Minibinder designs against a Flavobacteriaceae thioredoxin-like protein

The target was a thioredoxin-like fold domain-containing protein from Flavobacteriaceae.

Target sequence: MLLDFTGWACVNCRKMEENVWSQPDVFLLLNEDFVIISLYIDDRNELPDEMQFNFQYPNGRIKTIKTIGEKWATFQSLNFSSASQPYYVLLSADGTLLNSPVQYTDTDTYKSWLQSGLKKFKENKISSQGYAF

Starting binder sequence: MTYEEFIERARRILGRESDEVAFFINNLLFMVQSGEPDDLFLEVFFKYAARLSKEELEEVERIAVEYMRENGYSEEQIRRLRRLFSEAIAAK

The predicted pose of the binder on its target:
């Protein structure tokens, strides 16, 4: 799956969608080989009161999470030490990181990044099937 | 125990890479604190748990509960964790 840390007010996120994701080769890869999960880290809509919570970081620091955006931004910072938009993560369904995360970039770099992630996914799938080498 | 100790003990139980184990644990702790787990977190948890044995799941659950009690997590949050592991074990 592709985690797309994005934002409603994110100009560079729209530029990636319009100029990179739209390119035929990239579009085909995304449409056929990936599940895209868009996580809007700038969403200011409040969570219902019963869904707002105090999040405790591993270091003991506590952050009150009141909005949808704060929830996903906290998830991004916790796992990737990043607050950037756009921020792209290739993840297998079972939690394996398939490539180093990337930010705003060009079509050739993004395509190569997707292809490298797919290669690692296929190699891991062969390994998990128990093939002896 | 500290967070770092928890991750190291979990890594030894699971026999997997530290970054992979940390991602699993971080998302588990995020889920139990949020109150309502998102479908993304649930999918990642159960797909990863399916790769683990019943014995591995039981051991990781035990040390996770120990960590949570020592680090000020609520009994409700601990019950959420236990429900997730119970479902994963039942699927075995």
């Amino acid at each position: 799956m592709l985690l797309d840390f994005t934002g409603w007010a994110c100009v560079n996120c729209r530029k990636m969608e319009e100029n990179v994701w739209s390119q035929p080769d990239v579009f085909l890869l995304l449409n056929e080989d990936f599940v895209i999960i868009s996580l809007y880290i700038d969403d200011r809509n409040e969570l219902p009161d019963e869904m707002q919570f105090n999040f405790q970081y591993p270091n003991g620091r506590i952050k009150t999470i009141k909005t949808i955006g704060e929830k996903w931004a906290t998830f991004q910072s916790l796992n990737f030490s990043s607050a950037s938009q756009p921020y792209y993560v290739l993840l297998s369904a079972d939690g394996t990181l398939l490539n180093s995360p990337v930010q705003y970039t060009d079509t050739d770099t993004y395509k190569s990044w997707l292809q490298s992630g797919l290669k690692k996914f296929k190699e891991n799938k062969i390994s998990s099937q128990g093939y002896a080498f | 125990m500290t967070y770092e100790e928890f991750i190291e003990r979990a890594r030894r139980i699971l026999g997997r890479e530290s970054d992979e184990v940390a991602f699993f644990i971080n998302n588990l702790l995020f889920m139990v604190q949020s109150g309502e787990p998102d479908d993304l977190f649930l999918e990642v948890f159960f797909k990863y748990a399916a790769r683990l044995s019943k014995e591995e799941l039981e051991e990781v659950e035990r040390i996770a509960v120990e960590y949570m009690r020592e680090n000020g997590y609520s009994e409700e949050q601990i019950r959420r964790l236990r429900r997730l592991f119970s479902e994963a074990i039942a699927a075995k």

All structures and binding outcomes here were computed, and none was measured in an experiment.

For the first design, S34P with Y48L, predicted binding to the target deteriorated. In the binder's loop after helix 2, P34 lay against target F53 as serine had, while L48 on helix 3 kept little of tyrosine's contact with target D94. Nearby, binder Q33 lost its hydrogen bond to the backbone of target Q56. Proline may have distorted the end of helix 2, although the edits were not tested separately. The starting design remained the incumbent.

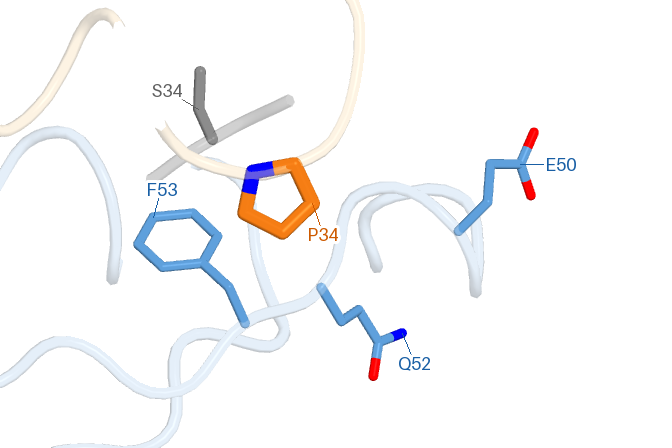
S34P near target E50, Q52 and F53, with the old binder laid onto the new pose, the old side chain in gray, the new one in orange and target residues in blue. In every panel, a dashed line is a polar contact in that particular model; the text follows the consensus of the predictions, so the two can differ.

Note on F23L: predicted binding stayed about level. On helix 2, phenylalanine had reached target F75, N79, F80, L91 and G95, whereas leucine touched only N79. The contacts did not explain why so much packing could go at so little cost. The incumbent kept F23.

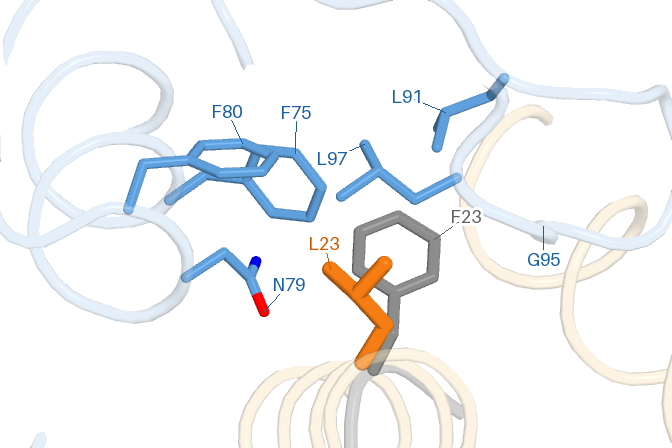
F23L with target F75, N79, F80, L91, G95 and L97.

With the F30A variant, the upshot was that the binder was predicted to bind far worse. F30, also on helix 2, had sat among target F53, F55, K71, T74 and F75. With alanine there, no reliable bound arrangement emerged. A methyl group presumably could not fill this largely aromatic pocket, and the edit was dropped.

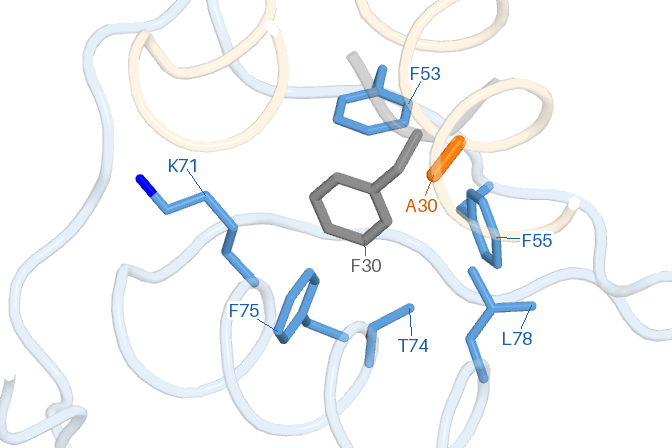
F30A with target F53, F55, K71, T74, F75 and L78.

For the variant carrying G35R and E36K, modelled binding improved. In the loop between helices 2 and 3, G35 had made no lasting contact, but arginine formed a salt bridge with target D49 and rested on E50. K36 kept glutamate's contact with target M51 and added E50. Positive charge plausibly suited this acidic stretch, though neither edit could be credited alone. Both were carried into the new incumbent.

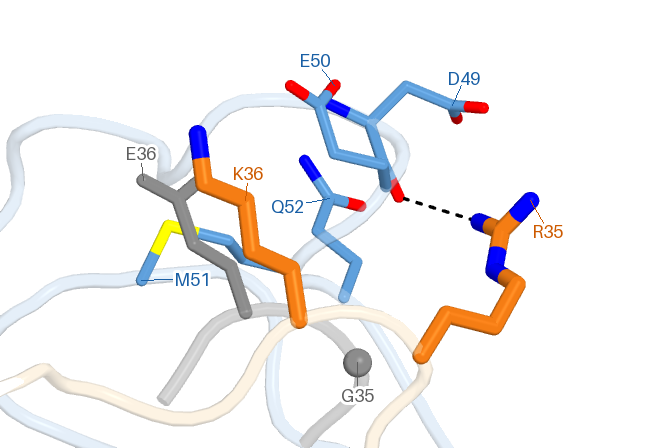
G35R and E36K beside target D49, E50, M51 and Q52.

Note on D38I: predicted binding fell sharply. In the same loop, aspartate had formed a salt bridge with target K71 and leaned on W72. Isoleucine still touched both but could not pair with the lysine's charge, which suggested that the salt bridge mattered more than the packing. D38 was retained.

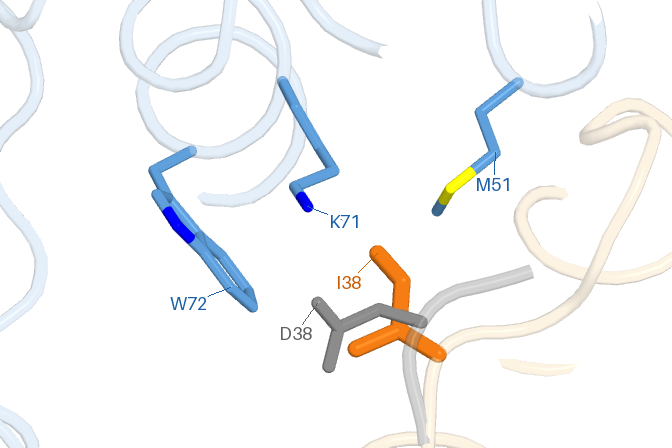
D38I with target M51, K71 and W72.

The N26A and Y73E design was expected to bind the target far worse. N26 on helix 2 had rested against target L78, and Y73, in the loop after helix 4, had only grazed target Q56. The variant could not be placed on the target with confidence, so it offered no new contacts to interpret, and either edit could have been responsible. Neither was kept.

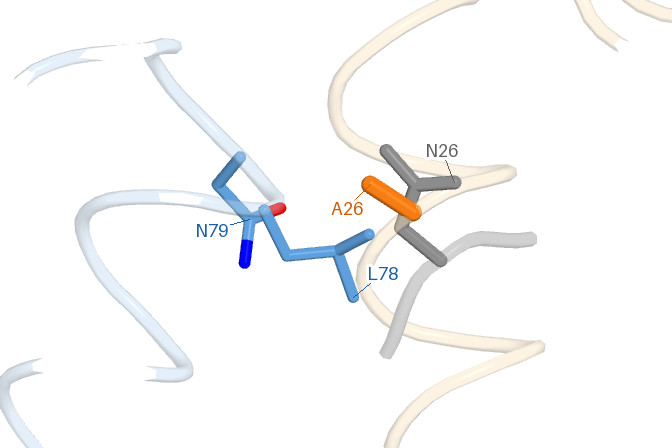
N26A near target L78 and N79.

For the Y3S and E43V variant, computed binding weakened. Serine on helix 1 still touched target P58, as tyrosine had, and position 43 on helix 3 had no lasting target contact before or after. Elsewhere, binder F23 lost target F80 and binder F30 lost target K71. Removing the tyrosine ring may have loosened the fit, but the cause was unresolved. The incumbent stood.

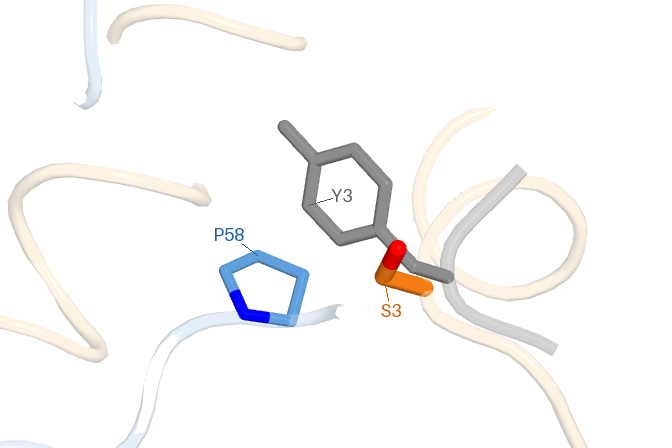
Y3S beside target P58.

Note on K47G: predicted binding went up. The helix 3 lysine had lain against target A93, while glycine only brushed A93 and D94. Binder R51 gained a hydrogen bond to the backbone of target D94, and binder L40 regained target M1. Binder F23 exchanged target F75 and F80 for L97. Removing the long side chain may have let helix 3 settle more favorably. This design became the incumbent.

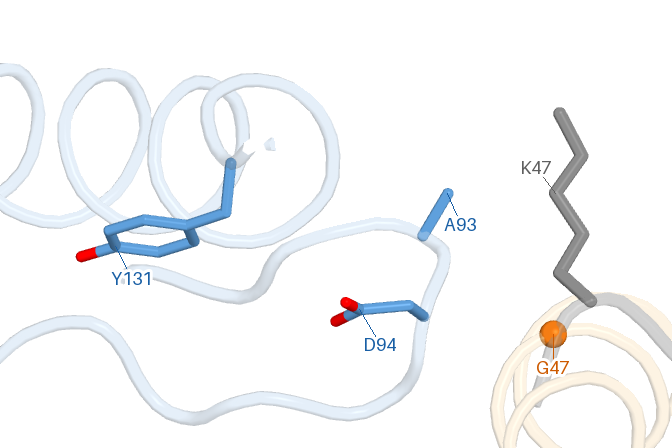
K47G with target A93, D94 and Y131.

With F30L and G47K together, the binder was predicted to bind about as well as the incumbent. Leucine kept target F53, F55 and L78 and picked up F75, but lost I65, K71 and T74. The restored lysine hardly reached target A93, and binder R51 lost its new hydrogen bond. Leucine apparently supplied hydrophobic bulk that alanine had lacked, though the pairing obscured its own effect. F30 and G47 stayed.

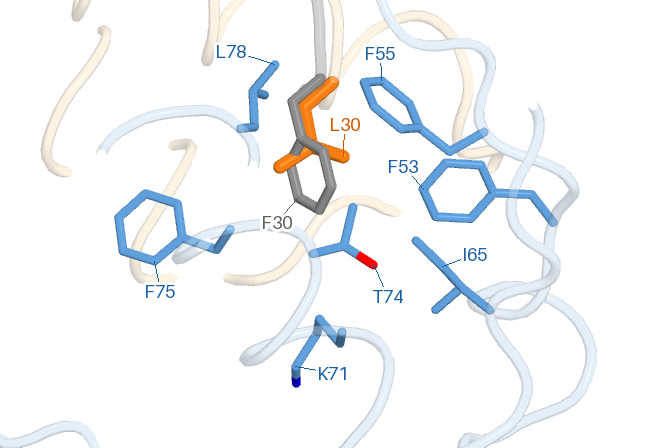
F30L among target F53, F55, I65, K71, T74, F75 and L78.

For the N26S variant, predicted binding declined. Serine kept asparagine's contact with target L78 and added a hydrogen bond to target N79. However, neighboring binder N27 lost its own hydrogen bond to N79 and its packing against target F75. The new bond thus seemed to replace a more useful arrangement, and N26 was retained.

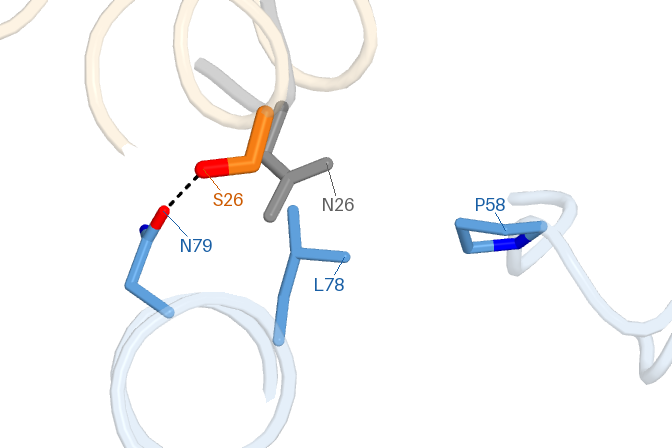
N26S with target P58, L78 and N79.

Note on L29I with Q33Y: modelled binding went down. Both sites were on helix 2, and position 29 only skimmed target F55 with either residue. Q33 had packed against target F53, F55 and Q56 and hydrogen-bonded to the Q56 backbone. Tyrosine lay along F53, N54 and F55 without that bond, and binder N71 also lost its backbone hydrogen bond to Q56. These polar losses were a plausible cause, though L29I could have contributed. Both edits were discarded.

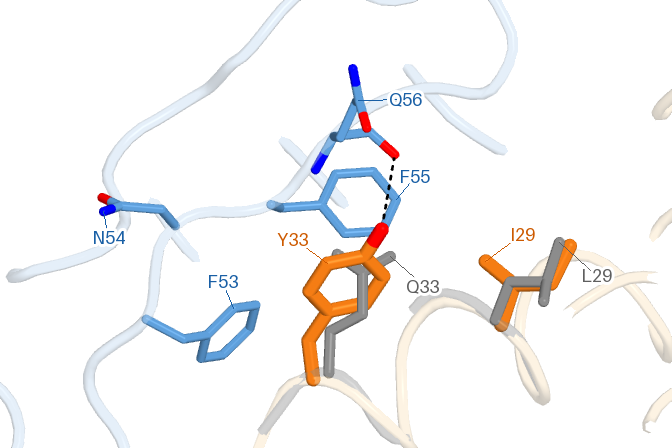
Q33Y and L29I beside target F53, N54, F55 and Q56.

As for Q33E, the variant was expected to bind far worse. Glutamate kept the contacts with target F53 and F55 and still showed a hydrogen bond to the Q56 backbone, losing only the packing on Q56. That small change hardly explained so large a drop. One possibility was the cost of partly burying a charge against aromatic rings, which neutral glutamine avoided. Q33 stayed.

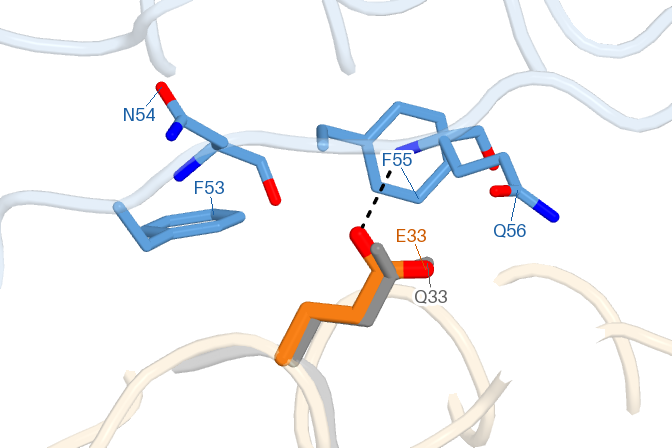
Q33E with target F53, N54, F55 and Q56.

For the L40F variant, computed binding strengthened. Near the start of helix 3, leucine had touched target M1 and W72. Phenylalanine reached L3, W72 and F75, and binder F23 recovered target F75 and F80. The ring appeared to fill this hydrophobic patch more completely than leucine had. L40F joined the incumbent.

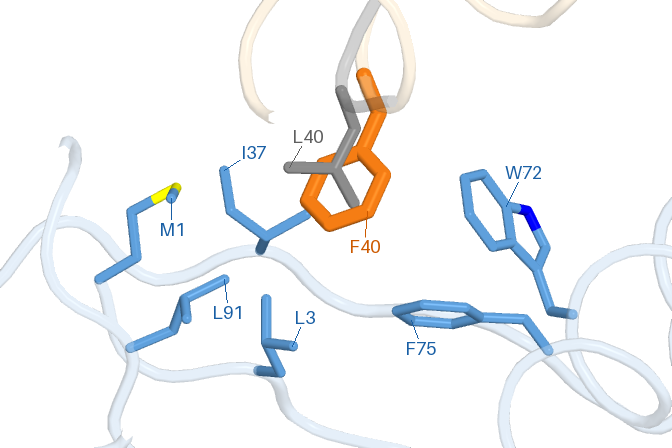
L40F with target M1, L3, I37, W72, F75 and L91.

Note on S34D with F40E: predicted binding dropped steeply. D34 traded serine's contact with target F53 for a salt bridge with target K71. E40 touched only target I37, giving up the ring's contacts with L3, W72 and F75, and binder N27 lost its hydrogen bond to target N79. A carboxylate was probably ill suited to the hydrophobic patch, but S34D may have shared the blame. The incumbent was unchanged.

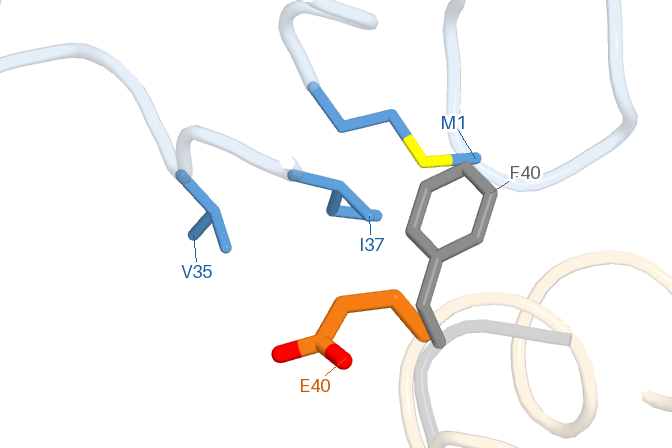
F40E near target M1, V35 and I37, with the old binder laid onto the new pose.

The design combining N26M and F41V was predicted to bind the target less well. Methionine kept target L78 and extended to P58. On helix 3, F41 had covered target W72 and F75, whereas valine reached only W72. Binder F30 also lost target I65 and T74 while gaining F75. Shrinking F41 may have weakened the aromatic cluster, though the two effects could not be separated. Neither edit was adopted.

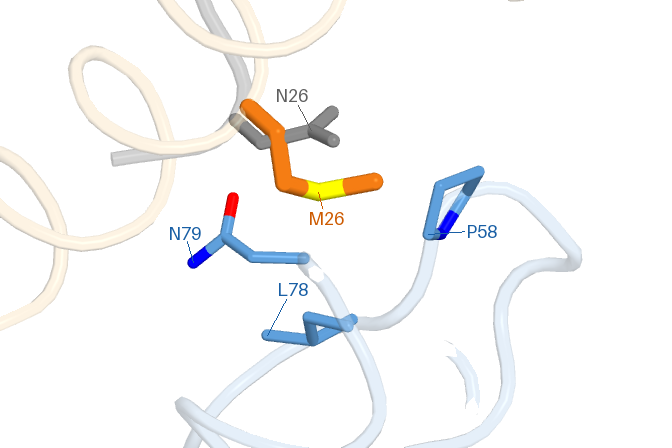
N26M with target P58, L78 and N79.

For the F40W variant, modelled binding deteriorated. Tryptophan kept target F75 but lost L3 and W72. Binder R51 also lost a hydrogen bond to target T96, and binder E20 came close to the like-charged target D94. The larger ring probably could not sit where phenylalanine had, which pointed to a size limit at this site. F40 was retained.

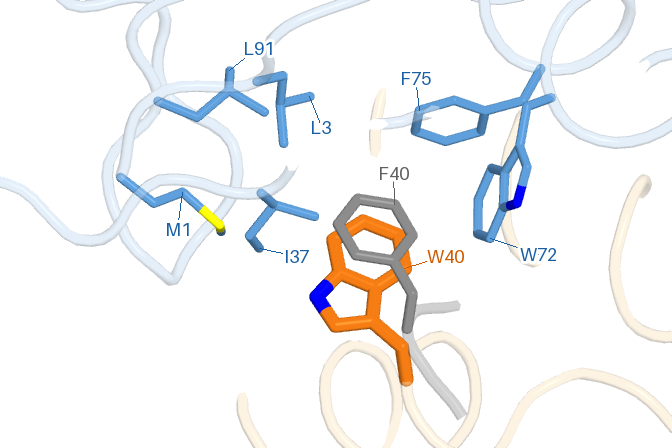
F40W with target M1, L3, I37, W72, F75 and L91.

Note on K36Y: predicted binding decreased. In the incumbent, the loop lysine had touched target E50 and M51 and made a backbone-to-backbone hydrogen bond with E50. Tyrosine kept only M51, and binder R35 lost both its hydrogen bond to the target D49 backbone and its contact with E50. Lysine seemed to help hold the whole loop against the acidic stretch, and it stayed.

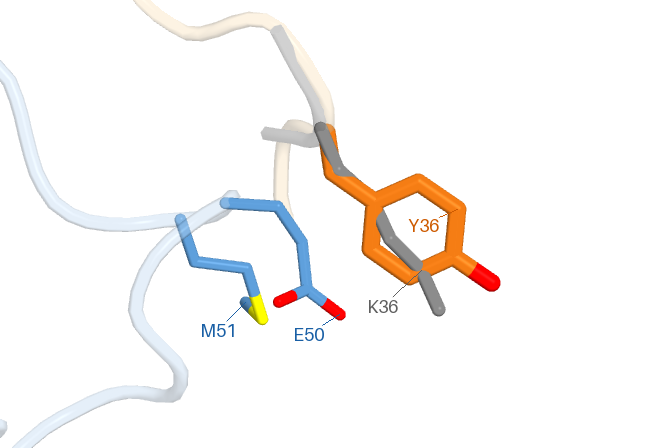
K36Y beside target E50 and M51.

With G72E, the binder was expected to bind about the same. This position, in the loop after helix 4, made no lasting target contact as glycine or glutamate, so the added charge presumably had little to act on. The incumbent kept G72.

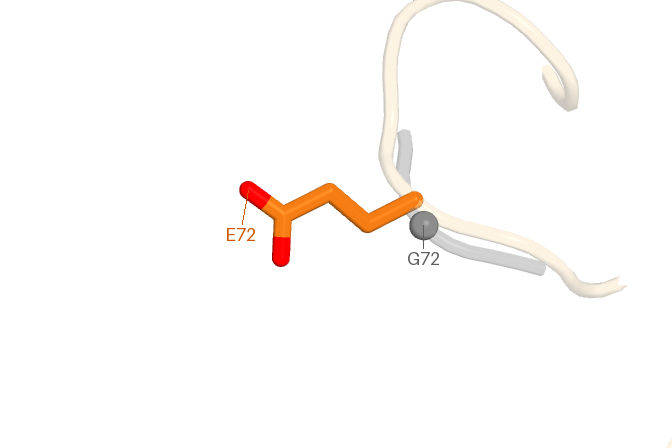
G72E, with no target residue close enough to be drawn.

The best design overall was the incumbent formed by L40F, which carried G35R, E36K, L40F and K47G. It was predicted to bind far better than the starting design, and its interface was modelled with confidence.

Final binder sequence: MTYEEFIERARRILGRESDEVAFFINNLLFMVQSRKPDDFFLEVFFGYAARLSKEELEEVERIAVEYMRENGYSEEQIRRLRRLFSEAIAAK

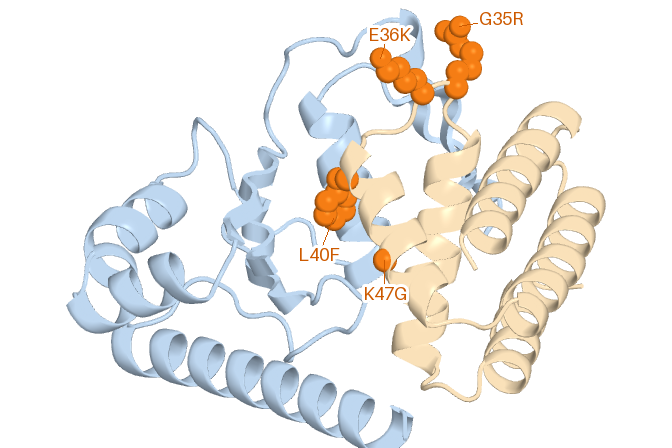
The whole final complex, with the target in pale blue, the binder in pale orange and the side chains that differ from the start as orange spheres.

The predictions favored a hydrophobic center built on binder positions 30, 40 and 41. Position 30 needed bulk against target F53, F55 and L78, with phenylalanine retained and leucine apparently tolerated. Position 40 did best with phenylalanine against target L3, W72 and F75, ahead of both leucine and tryptophan. F41 lay on W72 and F75 too, though it was never tested alone. F23 made broad contacts but could be replaced by leucine with little predicted change.

Around that center, the predictions favored specific polar partners on the binder: neutral glutamine at 33 for the target Q56 backbone, aspartate at 38 for target K71, and the basic pair R35 and K36 for target D49 and E50. Asparagine was preferred over serine at 26, beside the bond from binder N27 to target N79. Glycine at 47 accompanied an extra hydrogen bond from binder R51 to target D94. The clearest things to avoid were alanine at 30, a negative charge at 33 and a hydrophobic replacement for D38, followed by tyrosine at 36 and an oversized ring at 40.